Redesigning a nanobody against a Polymorphobacter protein

The target was an endonuclease domain-containing protein from Polymorphobacter.

Target sequence: MRNDPTKPEAVLWSHLRASQTGYKFRRQSVIEPYIVDFFCPLVGLVVELDGATHRAEQDIRRDDDLLQKGFKVLRFGNAEVSADIDRVLDAIFVTARAMPPRFGPLPHPPAPSPEWEGGQ

Starting nanobody, numbered sequentially rather than by an antibody scheme: QVQLVESGGGSVQPGGSLRLSCVVSGYTYGISALGWFRQVPGKGLEWVSGIHRGDGNAYYADSVKGRFTISQDNAKNTVYLQMNSLKPEDTAMYYCAALDDDDGSDYLTKYWGKGTQVTVSS

The two are predicted to dock like this:
């Protein structure tokens, strides 16, 4: 549902996609079984906006599942984004800069061949 | 295609220093991170150090903190590993690695060099 974001989602995305820090974000990324609002694959950072339909207990279970998969989750309310986008962006990039690059599990180096084909 | 070529390996005595280099060539626009790994024969790869290309933030395994320094020269597409106070347990094949974020997916492509040998012995 990438084409119909909430207004706060659209505002945050416009700033995230404009970033030139090397921390590239994706919108509406699939991390099975979830579709997350924003995702930085380089460090494994998930950013979620709460506003429409989420409840705290469901969010805790979702965040725990994502953590078990090796991802960190930041959550912001829609009101936070609307009131102070600069604070939201600062928190996102401070968090991302604190996270090492996500090289993931490494088999033997396949010096002559590409190692990665479609997995995580 | 991205290619990584390591150099600077060799033999040193305990307490010595070496500086490894890794030159990254090809289409490097999407390279978002670089790192160093090492492998003792018959054992798995061990992550040593990584650096975010965009802001230069550096990260280290506990076993090398304070002794090794990763740095980059983006104008030359080169990452370095300065290794000081070397110990026999640092003996390994050292590999450069890169993460490419330009394929348009939620996955990152990983590239590897062929490695450079570091031997620390008296």
């Amino acid at each position: 549902m990438r084409n119909d974001p909430t207004k706060p989602e659209a505002v945050l995305w416009s700033h995230l996609r404009a970033s030139q820090t090397g921390y590239k974000f994706r919108r509406q990324s699939v991390i099975e079984p979830y579709i997350v609002d924003f995702f930085c694959p380089l460090v494994g950072l998930v950013v979620e906006l709460d506003g429409a339909t989420h409840r705290a207990e469901q969010d805790i279970r979702r965040d725990d599942d994502l953590l078990q998969k090796g991802f960190k989750v930041l959550r912001f309310g829609n009101a936070e984004v609307s009131a102070d986008i600069d604070r939201v962006l600062d928190a996102i990039f401070v968090t991302a800069r604190a996270m090492p690059p996500r090289f993931g599990p490494l088999p033997h180096p396949p010096a002559p061949s590409p190692e990665w084909e479609g997995g995580q | 295609q991205v290619q990584l070529v390591e150099s600077g390996g060799g033999s040193v005595q305990p307490g010595g220093s070496l500086r490894l280099s890794c030159v990254v060539s090809g289409y490097t626009y999407g390279i978002s991170a670089l790192g160093w790994f090492r492998q003792v024969p018959g054992k798995g790869l061990e992550w040593v150090s990584g650096i975010h290309r965009g802001d230069g933030n550096a990260y280290y395994a506990d076993s090398v903190k304070g002794r090794f320094t990763i740095s980059q020269d983006n104008a030359k597409n080169t990452v370095y590993l300065q290794m000081n106070s070397l110990k026999p347990e640092d003996t390994a094949m050292y590999y450069c690695a890169a993460l490419d974020d330009d394929d348009g997916s939620d996955y990152l492509t990983k590239y590897w060099g062929k490695g450079t040998q570091v031997t620390v012995s008296s």

All structures and binding effects were computed, and none was measured in an experiment.

The first mutant carried Asp106→Gln in the binder's CDR3 loop. The aspartate had hydrogen-bonded to target Ser29 and rested against both Ser29 and Phe39. Predicted affinity was about the same, so the starting design remained the incumbent, the best design so far and the parent of the next mutant. The glutamine bonded to the backbone of target Val30 instead, suggesting that one polar contact had been exchanged for another of similar worth.

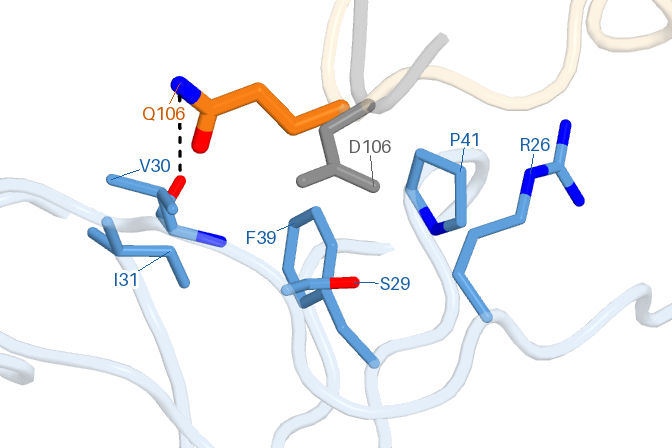
Asp106→Gln, with the old side chain in gray, the new one in orange, and target residues including Ser29, Val30 and Phe39 in blue. These views use one predicted model apiece and draw its polar contacts as dashes; only those that persist from model to model count as bonds in the text.

The second mutant combined Tyr59→Met in CDR2 with Ser105→Asp and Leu108→Val in CDR3. Tyr59 had lain along target Met99, Pro100 and Pro101 and hydrogen-bonded to the backbone of Arg97 and Met99. Ser105 had bonded through its own backbone to target Arg26, and Leu108 had touched target Pro41 and Leu42. This mutant was a poorer predicted binder and was dropped. It could not be placed reliably on the target. Losing the tyrosine was a plausible cause, since methionine has neither a ring to lay against prolines nor a hydroxyl, but the three changes could not be separated.

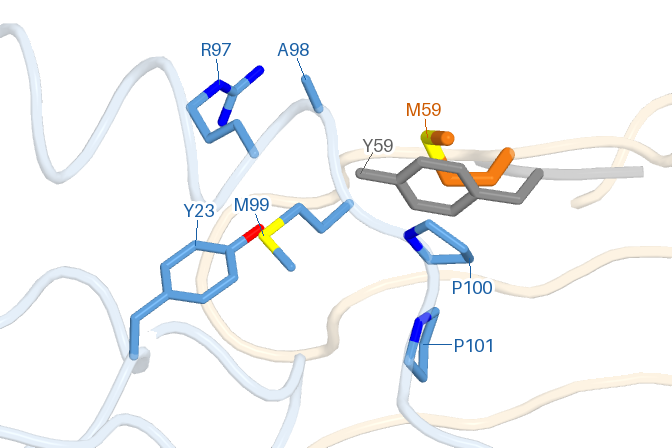
Tyr59→Met beside target Tyr23 and the stretch from Arg97 to Pro101.

Next, Leu108→Pro alone replaced the CDR3 leucine that sat against target Pro41 and Leu42. The change was predicted to be tolerated, without a gain that would displace the incumbent. Proline kept only the contact with Pro41, while binder Asp106 left target Ser29 and formed a backbone hydrogen bond to target Arg26. Reaching Leu42 from position 108 was apparently dispensable in this design.

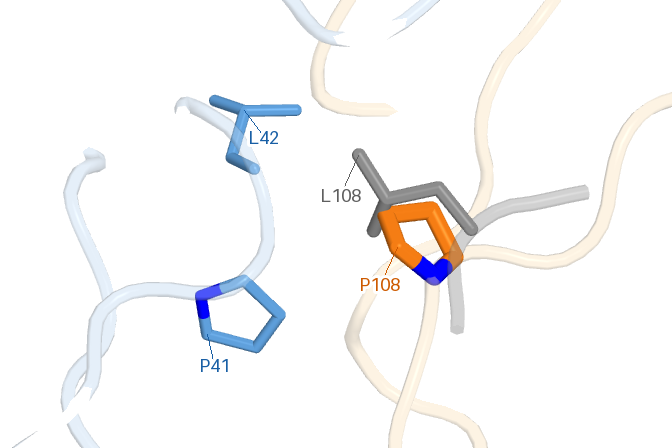
Leu108→Pro with target Pro41 and Leu42.

In CDR2, His52→Asp replaced a ring that had rested on target Tyr23 and Leu42. Predicted affinity was far lower, and the histidine stayed. No dependable binding arrangement emerged for the mutant. A likely explanation was that aspartate, short and charged, covered these largely nonpolar side chains poorly and was costly to strip of water.

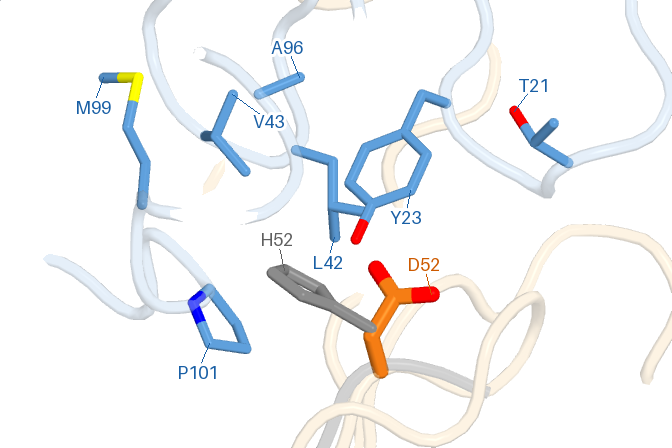
His52→Asp, laid onto the earlier design's pose, among target residues including Tyr23, Leu42, Met99 and Pro101.

The CDR1 change Leu34→Tyr altered a residue that had only grazed target Phe103. Its predicted effect was positive, and the mutant became the incumbent. The tyrosine made only glancing contact with target Pro101 and Phe103, the nanobody shifted on the target, and binder Asp106 stopped packing against target Ser29. These contacts did not explain the gain, which may have arisen indirectly from how the binder was seated.

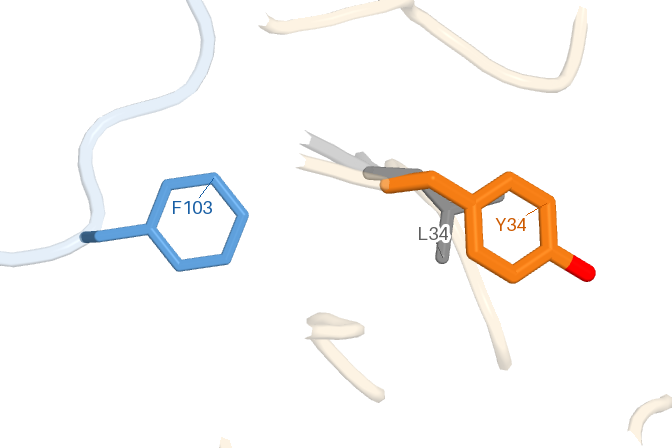
Leu34→Tyr near target Phe103.

Three changes followed together: Asp55→Asn in CDR2, and Asp103→Glu and Lys110→Thr in CDR3. Asp55 had both touched and hydrogen-bonded to target Tyr23, binder Asp103 had lacked a consistent partner, and Lys110 had leaned on target Phe103 and bonded to its backbone. The combination was computed to be favorable, and all three were carried forward. Asn55 kept the hydrogen bond to Tyr23, Glu103 brushed target Lys24, and Thr110 still packed against Phe103. As the binder moved, its His52 gave up target Leu42, Pro101 and a backbone bond at Met99 in exchange for packing and a backbone bond at Gly22. Removing two charges next to aromatic rings may have made burial easier, although no change could be credited individually.

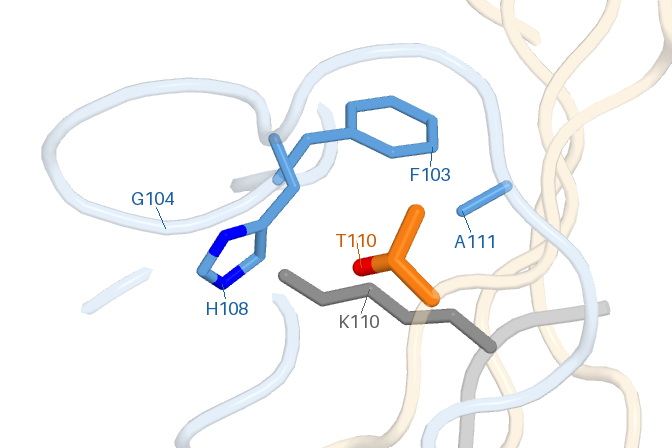
Lys110→Thr with target Phe103, Gly104, His108 and Ala111.

Thr109→Leu changed a CDR3 residue that had no lasting contact with the target. The predicted effect was neutral, and the incumbent stood. Leucine found no partner either, and the binder shifted, losing a salt bridge between its Asp101 and target Arg26. The added hydrophobic surface presumably had nothing on the target to cover.

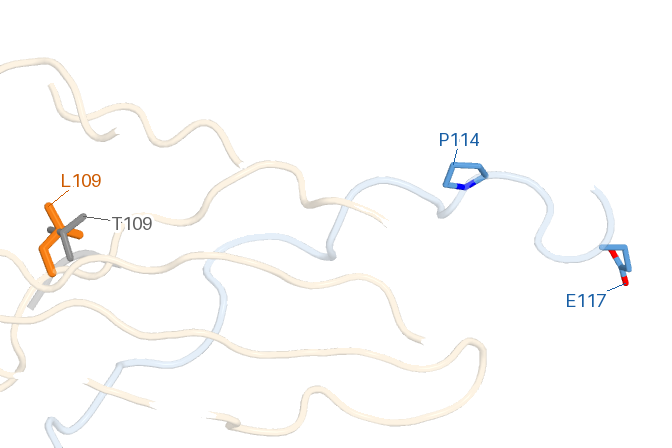
Thr109→Leu with target Pro114 and Glu117.

Another CDR3 mutant joined Ala97→Leu, Leu108→Tyr and Thr110→Val. Binder Ala97 and Thr110 had both touched target Phe103, while Leu108 had covered target Pro41 and Leu42. The set was predicted to be severely damaging and was discarded. Each new residue still met the target: Leu97 at Phe103, Tyr108 at Arg26, Phe39 and Pro41, and Val110 at Phe103 and Leu106. However, the binder moved, and despite other new contacts its Ala33 lost target Pro101, its Phe37 lost Phe103, and its Asn55 lost the bond to Tyr23. Extra bulk at 97 or 108 may have pushed a close-fitting surface out of register, which new contacts need not compensate for.

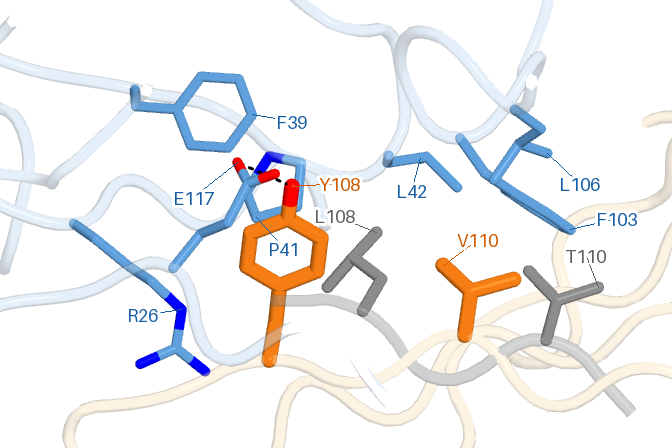
Leu108→Tyr and Thr110→Val among target residues including Arg26, Phe39, Pro41, Leu42, Phe103 and Leu106.

At the end of CDR3, Tyr111→Gln removed a ring that had not steadily engaged the target. Predicted affinity hardly moved, so the change was not kept. Glutamine was likewise without a partner, though a shift brought binder Leu99 against target Pro101. This position seemed to contribute little to recognition.

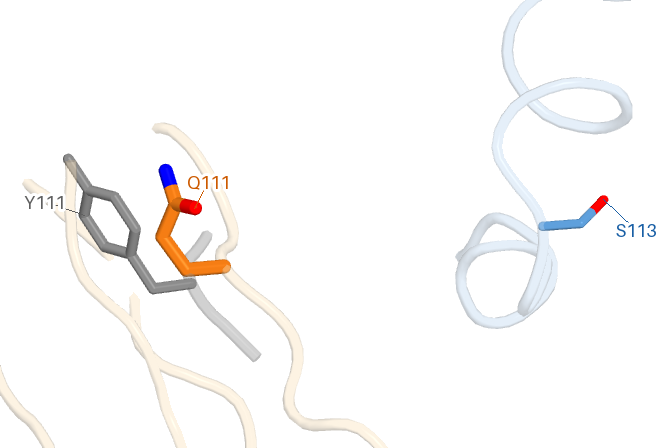
Tyr111→Gln with target Ser113.

Gly54→Phe placed a side chain at a CDR2 position that had made no regular contact with the target. The mutant was a better predicted binder and took over as the incumbent. The new ring lay across target Thr21, Gly22, Tyr23 and Leu42. In the adjusted pose, binder His52 left target Gly22 and recovered Leu42, Pro101 and the backbone bond to Met99. The phenylalanine probably helped by burying a partly nonpolar patch that glycine could not reach, and perhaps also by settling the nearby histidine.

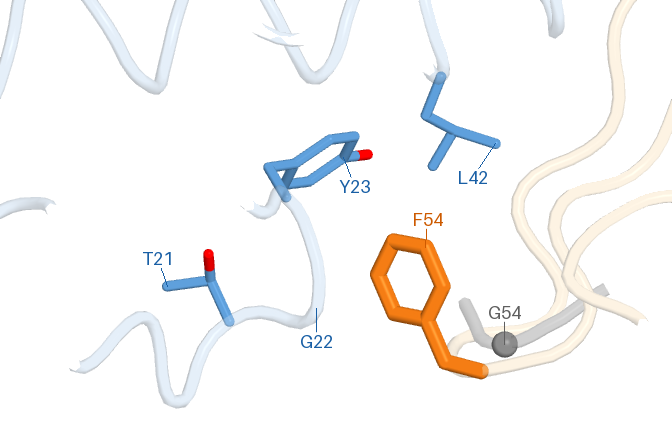
Gly54→Phe with target Thr21, Gly22, Tyr23 and Leu42.

The next mutant carried Asn57→Ala in CDR2 with Asp100→Glu and Gly104→Tyr in CDR3. Asn57 had lightly touched target Tyr23 and Arg97, and the other two had no stable partners. Together they were computed to be neutral, leaving the incumbent in place. Ala57 just reached target Arg97, Tyr104 grazed target Arg26, and Glu100 remained unengaged, while binder Asp106 gained a hydrogen bond to target Ser29. Such peripheral contacts appeared to count for little.

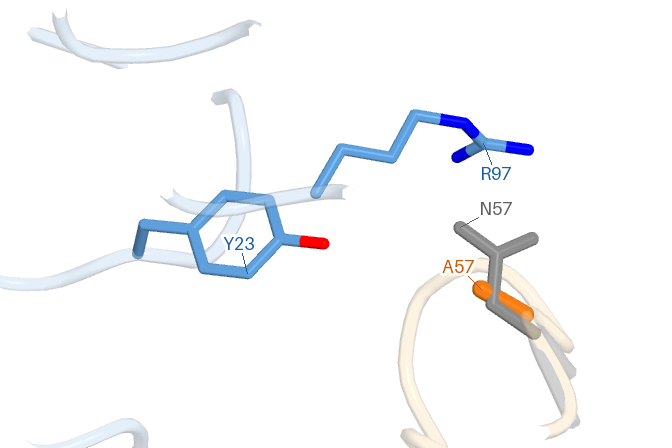
Asn57→Ala with target Tyr23 and Arg97.

Gly104→Tyr was then made alone, again replacing a binder glycine that had no steady contact. It was predicted to be tolerated but brought no benefit, and glycine was retained. This time the tyrosine made no consistent contact at all. The comparison with position 54 suggested that replacing glycine with a ring paid off only where the ring had a surface to lie on.

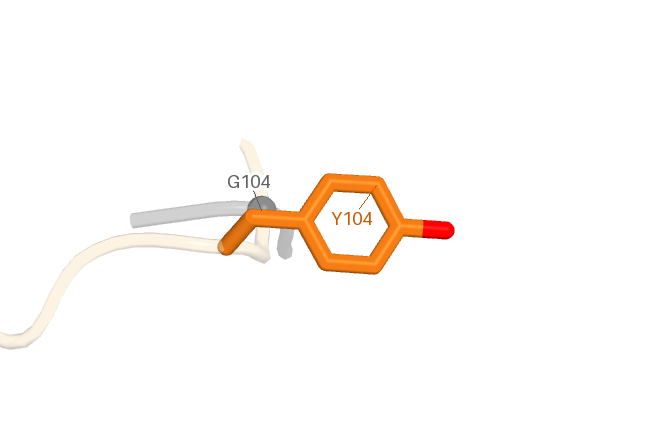
Gly104→Tyr, with no target residue near enough to be drawn.

Ala33→Val in CDR1 was combined with His52→Met and Asn57→Leu in CDR2. Ala33 had touched target Pro101, and Asn57 had skimmed target Tyr23 and Arg97. His52 had fitted among target Tyr23, Leu42 and Pro101 while bonding to the backbone of Met99. Predicted affinity was lower, and the incumbent was kept. Val33 reached target Leu42, Pro101 and Phe103, and Leu57 lay against target Arg97, but Met52 held only Leu42 and Pro101. The binder also shifted, losing contacts that included its Asp101 salt bridge to target Arg26. Like aspartate earlier, methionine lacked histidine's ring and side-chain hydrogen-bond donor, a possible common cause, although the other two changes could have contributed here.

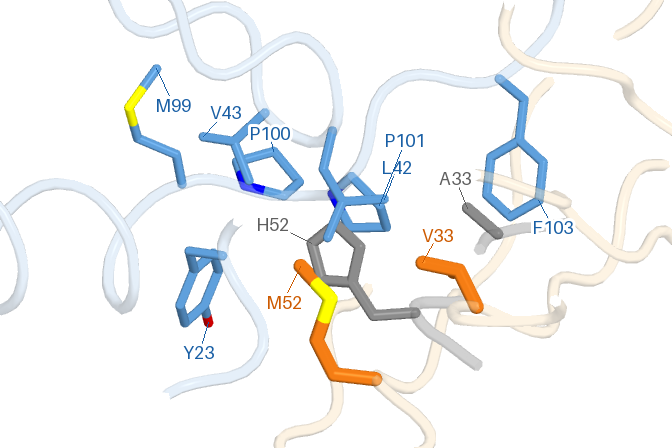
His52→Met and Ala33→Val among target residues including Tyr23, Leu42, Met99, Pro101 and Phe103.

Tyr107→Glu replaced a CDR3 residue in marginal contact with target Arg26 and Val30. The predicted effect was strongly negative, and the change was rejected. Glutamate made no lasting contact, even with the arginine. The binder repositioned, so that its His52 traded target Met99 and Pro101 for Gly22, its Phe54 lost target Tyr23, and its Asp106 bonded to target Ser29. The tyrosine's own contacts were too slight to explain so large a loss. It may have supported the shape of CDR3, or another negative charge may have been unwelcome in an already acidic loop.

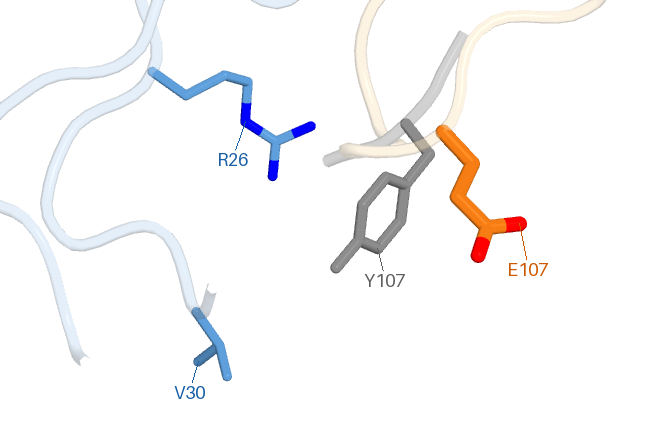
Tyr107→Glu with target Arg26 and Val30.

In CDR1, Ser32→Ala removed the hydroxyl from a residue that had brushed target Leu42. This was computed to be unfavorable, so serine stayed. Alanine packed more firmly against Leu42, but the pose changed: binder His52 moved toward target Gly22 and lost Pro101 and the Met99 bond, and binder Phe54 again lost target Tyr23. A local gain in packing seemed to have come at the expense of the fit of CDR2.

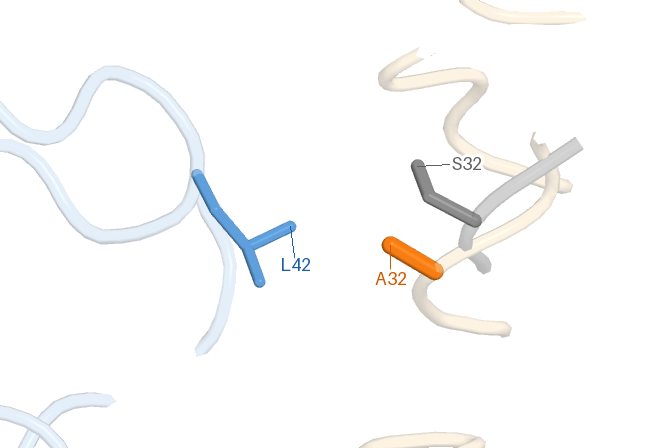
Ser32→Ala beside target Leu42.

A further mutant combined Gly35→Ser in CDR1 with Ile51→Leu and Tyr59→Gly in CDR2. Gly35 had been in faint contact with target Phe103, and Ile51 with target Pro101. Tyr59 had covered the target from Arg97 through Pro101 and bonded to the backbone of Arg97. The result was a much poorer predicted binder, which was set aside. Ser35 pressed against Phe103 and Leu51 remained marginal, while Gly59 only grazed target Pro100 and Pro101. The shifted binder gained some contacts, but its Ala33, Leu45 and His52 each lost one. Removal of the broad tyrosine surface was the likeliest cause, consistent with the earlier methionine mutant, though Tyr59 was never changed alone.

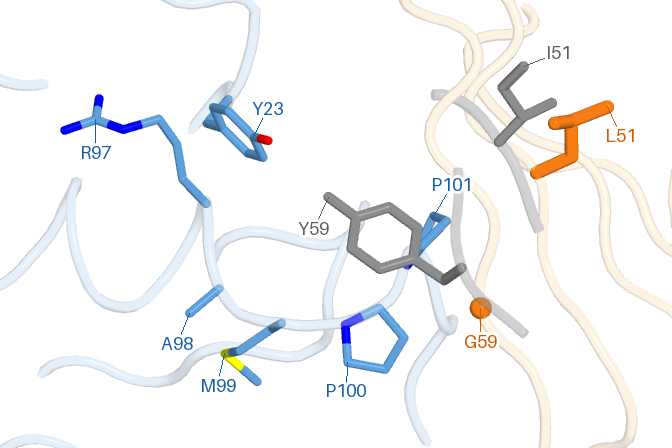
Tyr59→Gly and Ile51→Leu with target Tyr23 and the stretch from Arg97 to Pro101.

Asp100→Glu, made by itself, lengthened a CDR3 side chain that had no regular partner on the target. Predicted affinity was essentially unchanged, and the incumbent remained. Glutamate also stayed out of contact, so keeping the charge while adding a methylene group probably altered little.

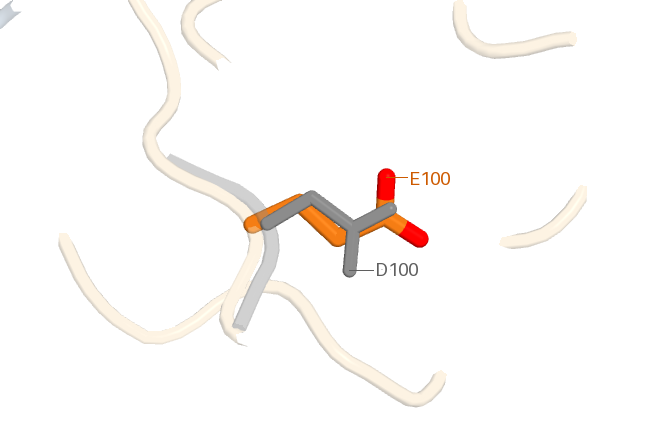
Asp100→Glu, with no target residue close enough to show.

The best design overall carried Leu34→Tyr, Gly54→Phe, Asp55→Asn, Asp103→Glu and Lys110→Thr. It was a far better predicted binder than the starting nanobody, and its interface was modelled with moderate confidence.

Final sequence: QVQLVESGGGSVQPGGSLRLSCVVSGYTYGISAYGWFRQVPGKGLEWVSGIHRFNGNAYYADSVKGRFTISQDNAKNTVYLQMNSLKPEDTAMYYCAALDDDEGSDYLTTYWGKGTQVTVSS

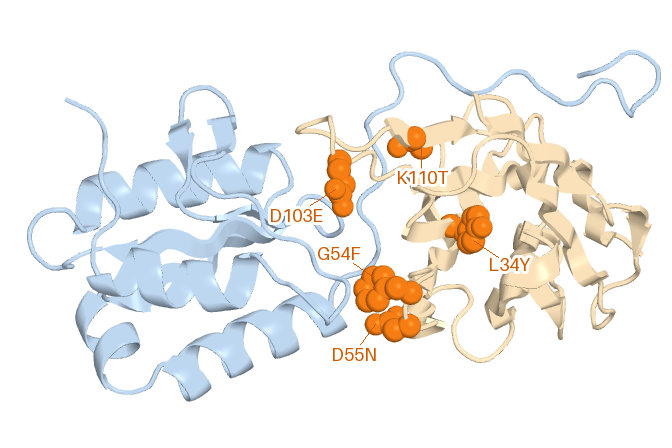
The whole final complex, with the target in pale blue, the binder in pale orange, and side chains that differ from the start as orange spheres.

The predictions favored a binder that covered the target's largely nonpolar loops with rings and a few well-placed hydrogen bonds. In CDR2, this meant phenylalanine at 54 over target Thr21 to Tyr23 and Leu42, histidine at 52 between target Tyr23, Leu42 and Pro101, and tyrosine at 59 along target Arg97 to Pro101. The histidine's bond to target Met99 disappeared in several poorer mutants, but also in one improved mutant, so it did not decide the outcome alone. Neutral polar residues at 55 and 110, facing target Tyr23 and Phe103, were favored as part of a group with binder Glu103.

Target Phe103 was held by binder Phe37, Ala97, Leu99 and Thr110, and target Leu106 by the framework residues Leu45 and Trp112. Binder position 108 accepted either leucine or proline against target Pro41, while binder Asp101 and the backbone of Ser105 supplied polar partners for target Arg26. The predictions also preferred Ser32, Tyr34 and Tyr107 in the binder to the alternatives tried, despite their slight direct contacts.

The changes to avoid, by these predictions, were an acidic residue at 52 or 107, alanine at 32, and combinations that removed the ring at 52 or 59 or enlarged 97 and 108 together. The changes tried at binder positions 100, 104, 106, 109 and 111 made little difference to predicted affinity.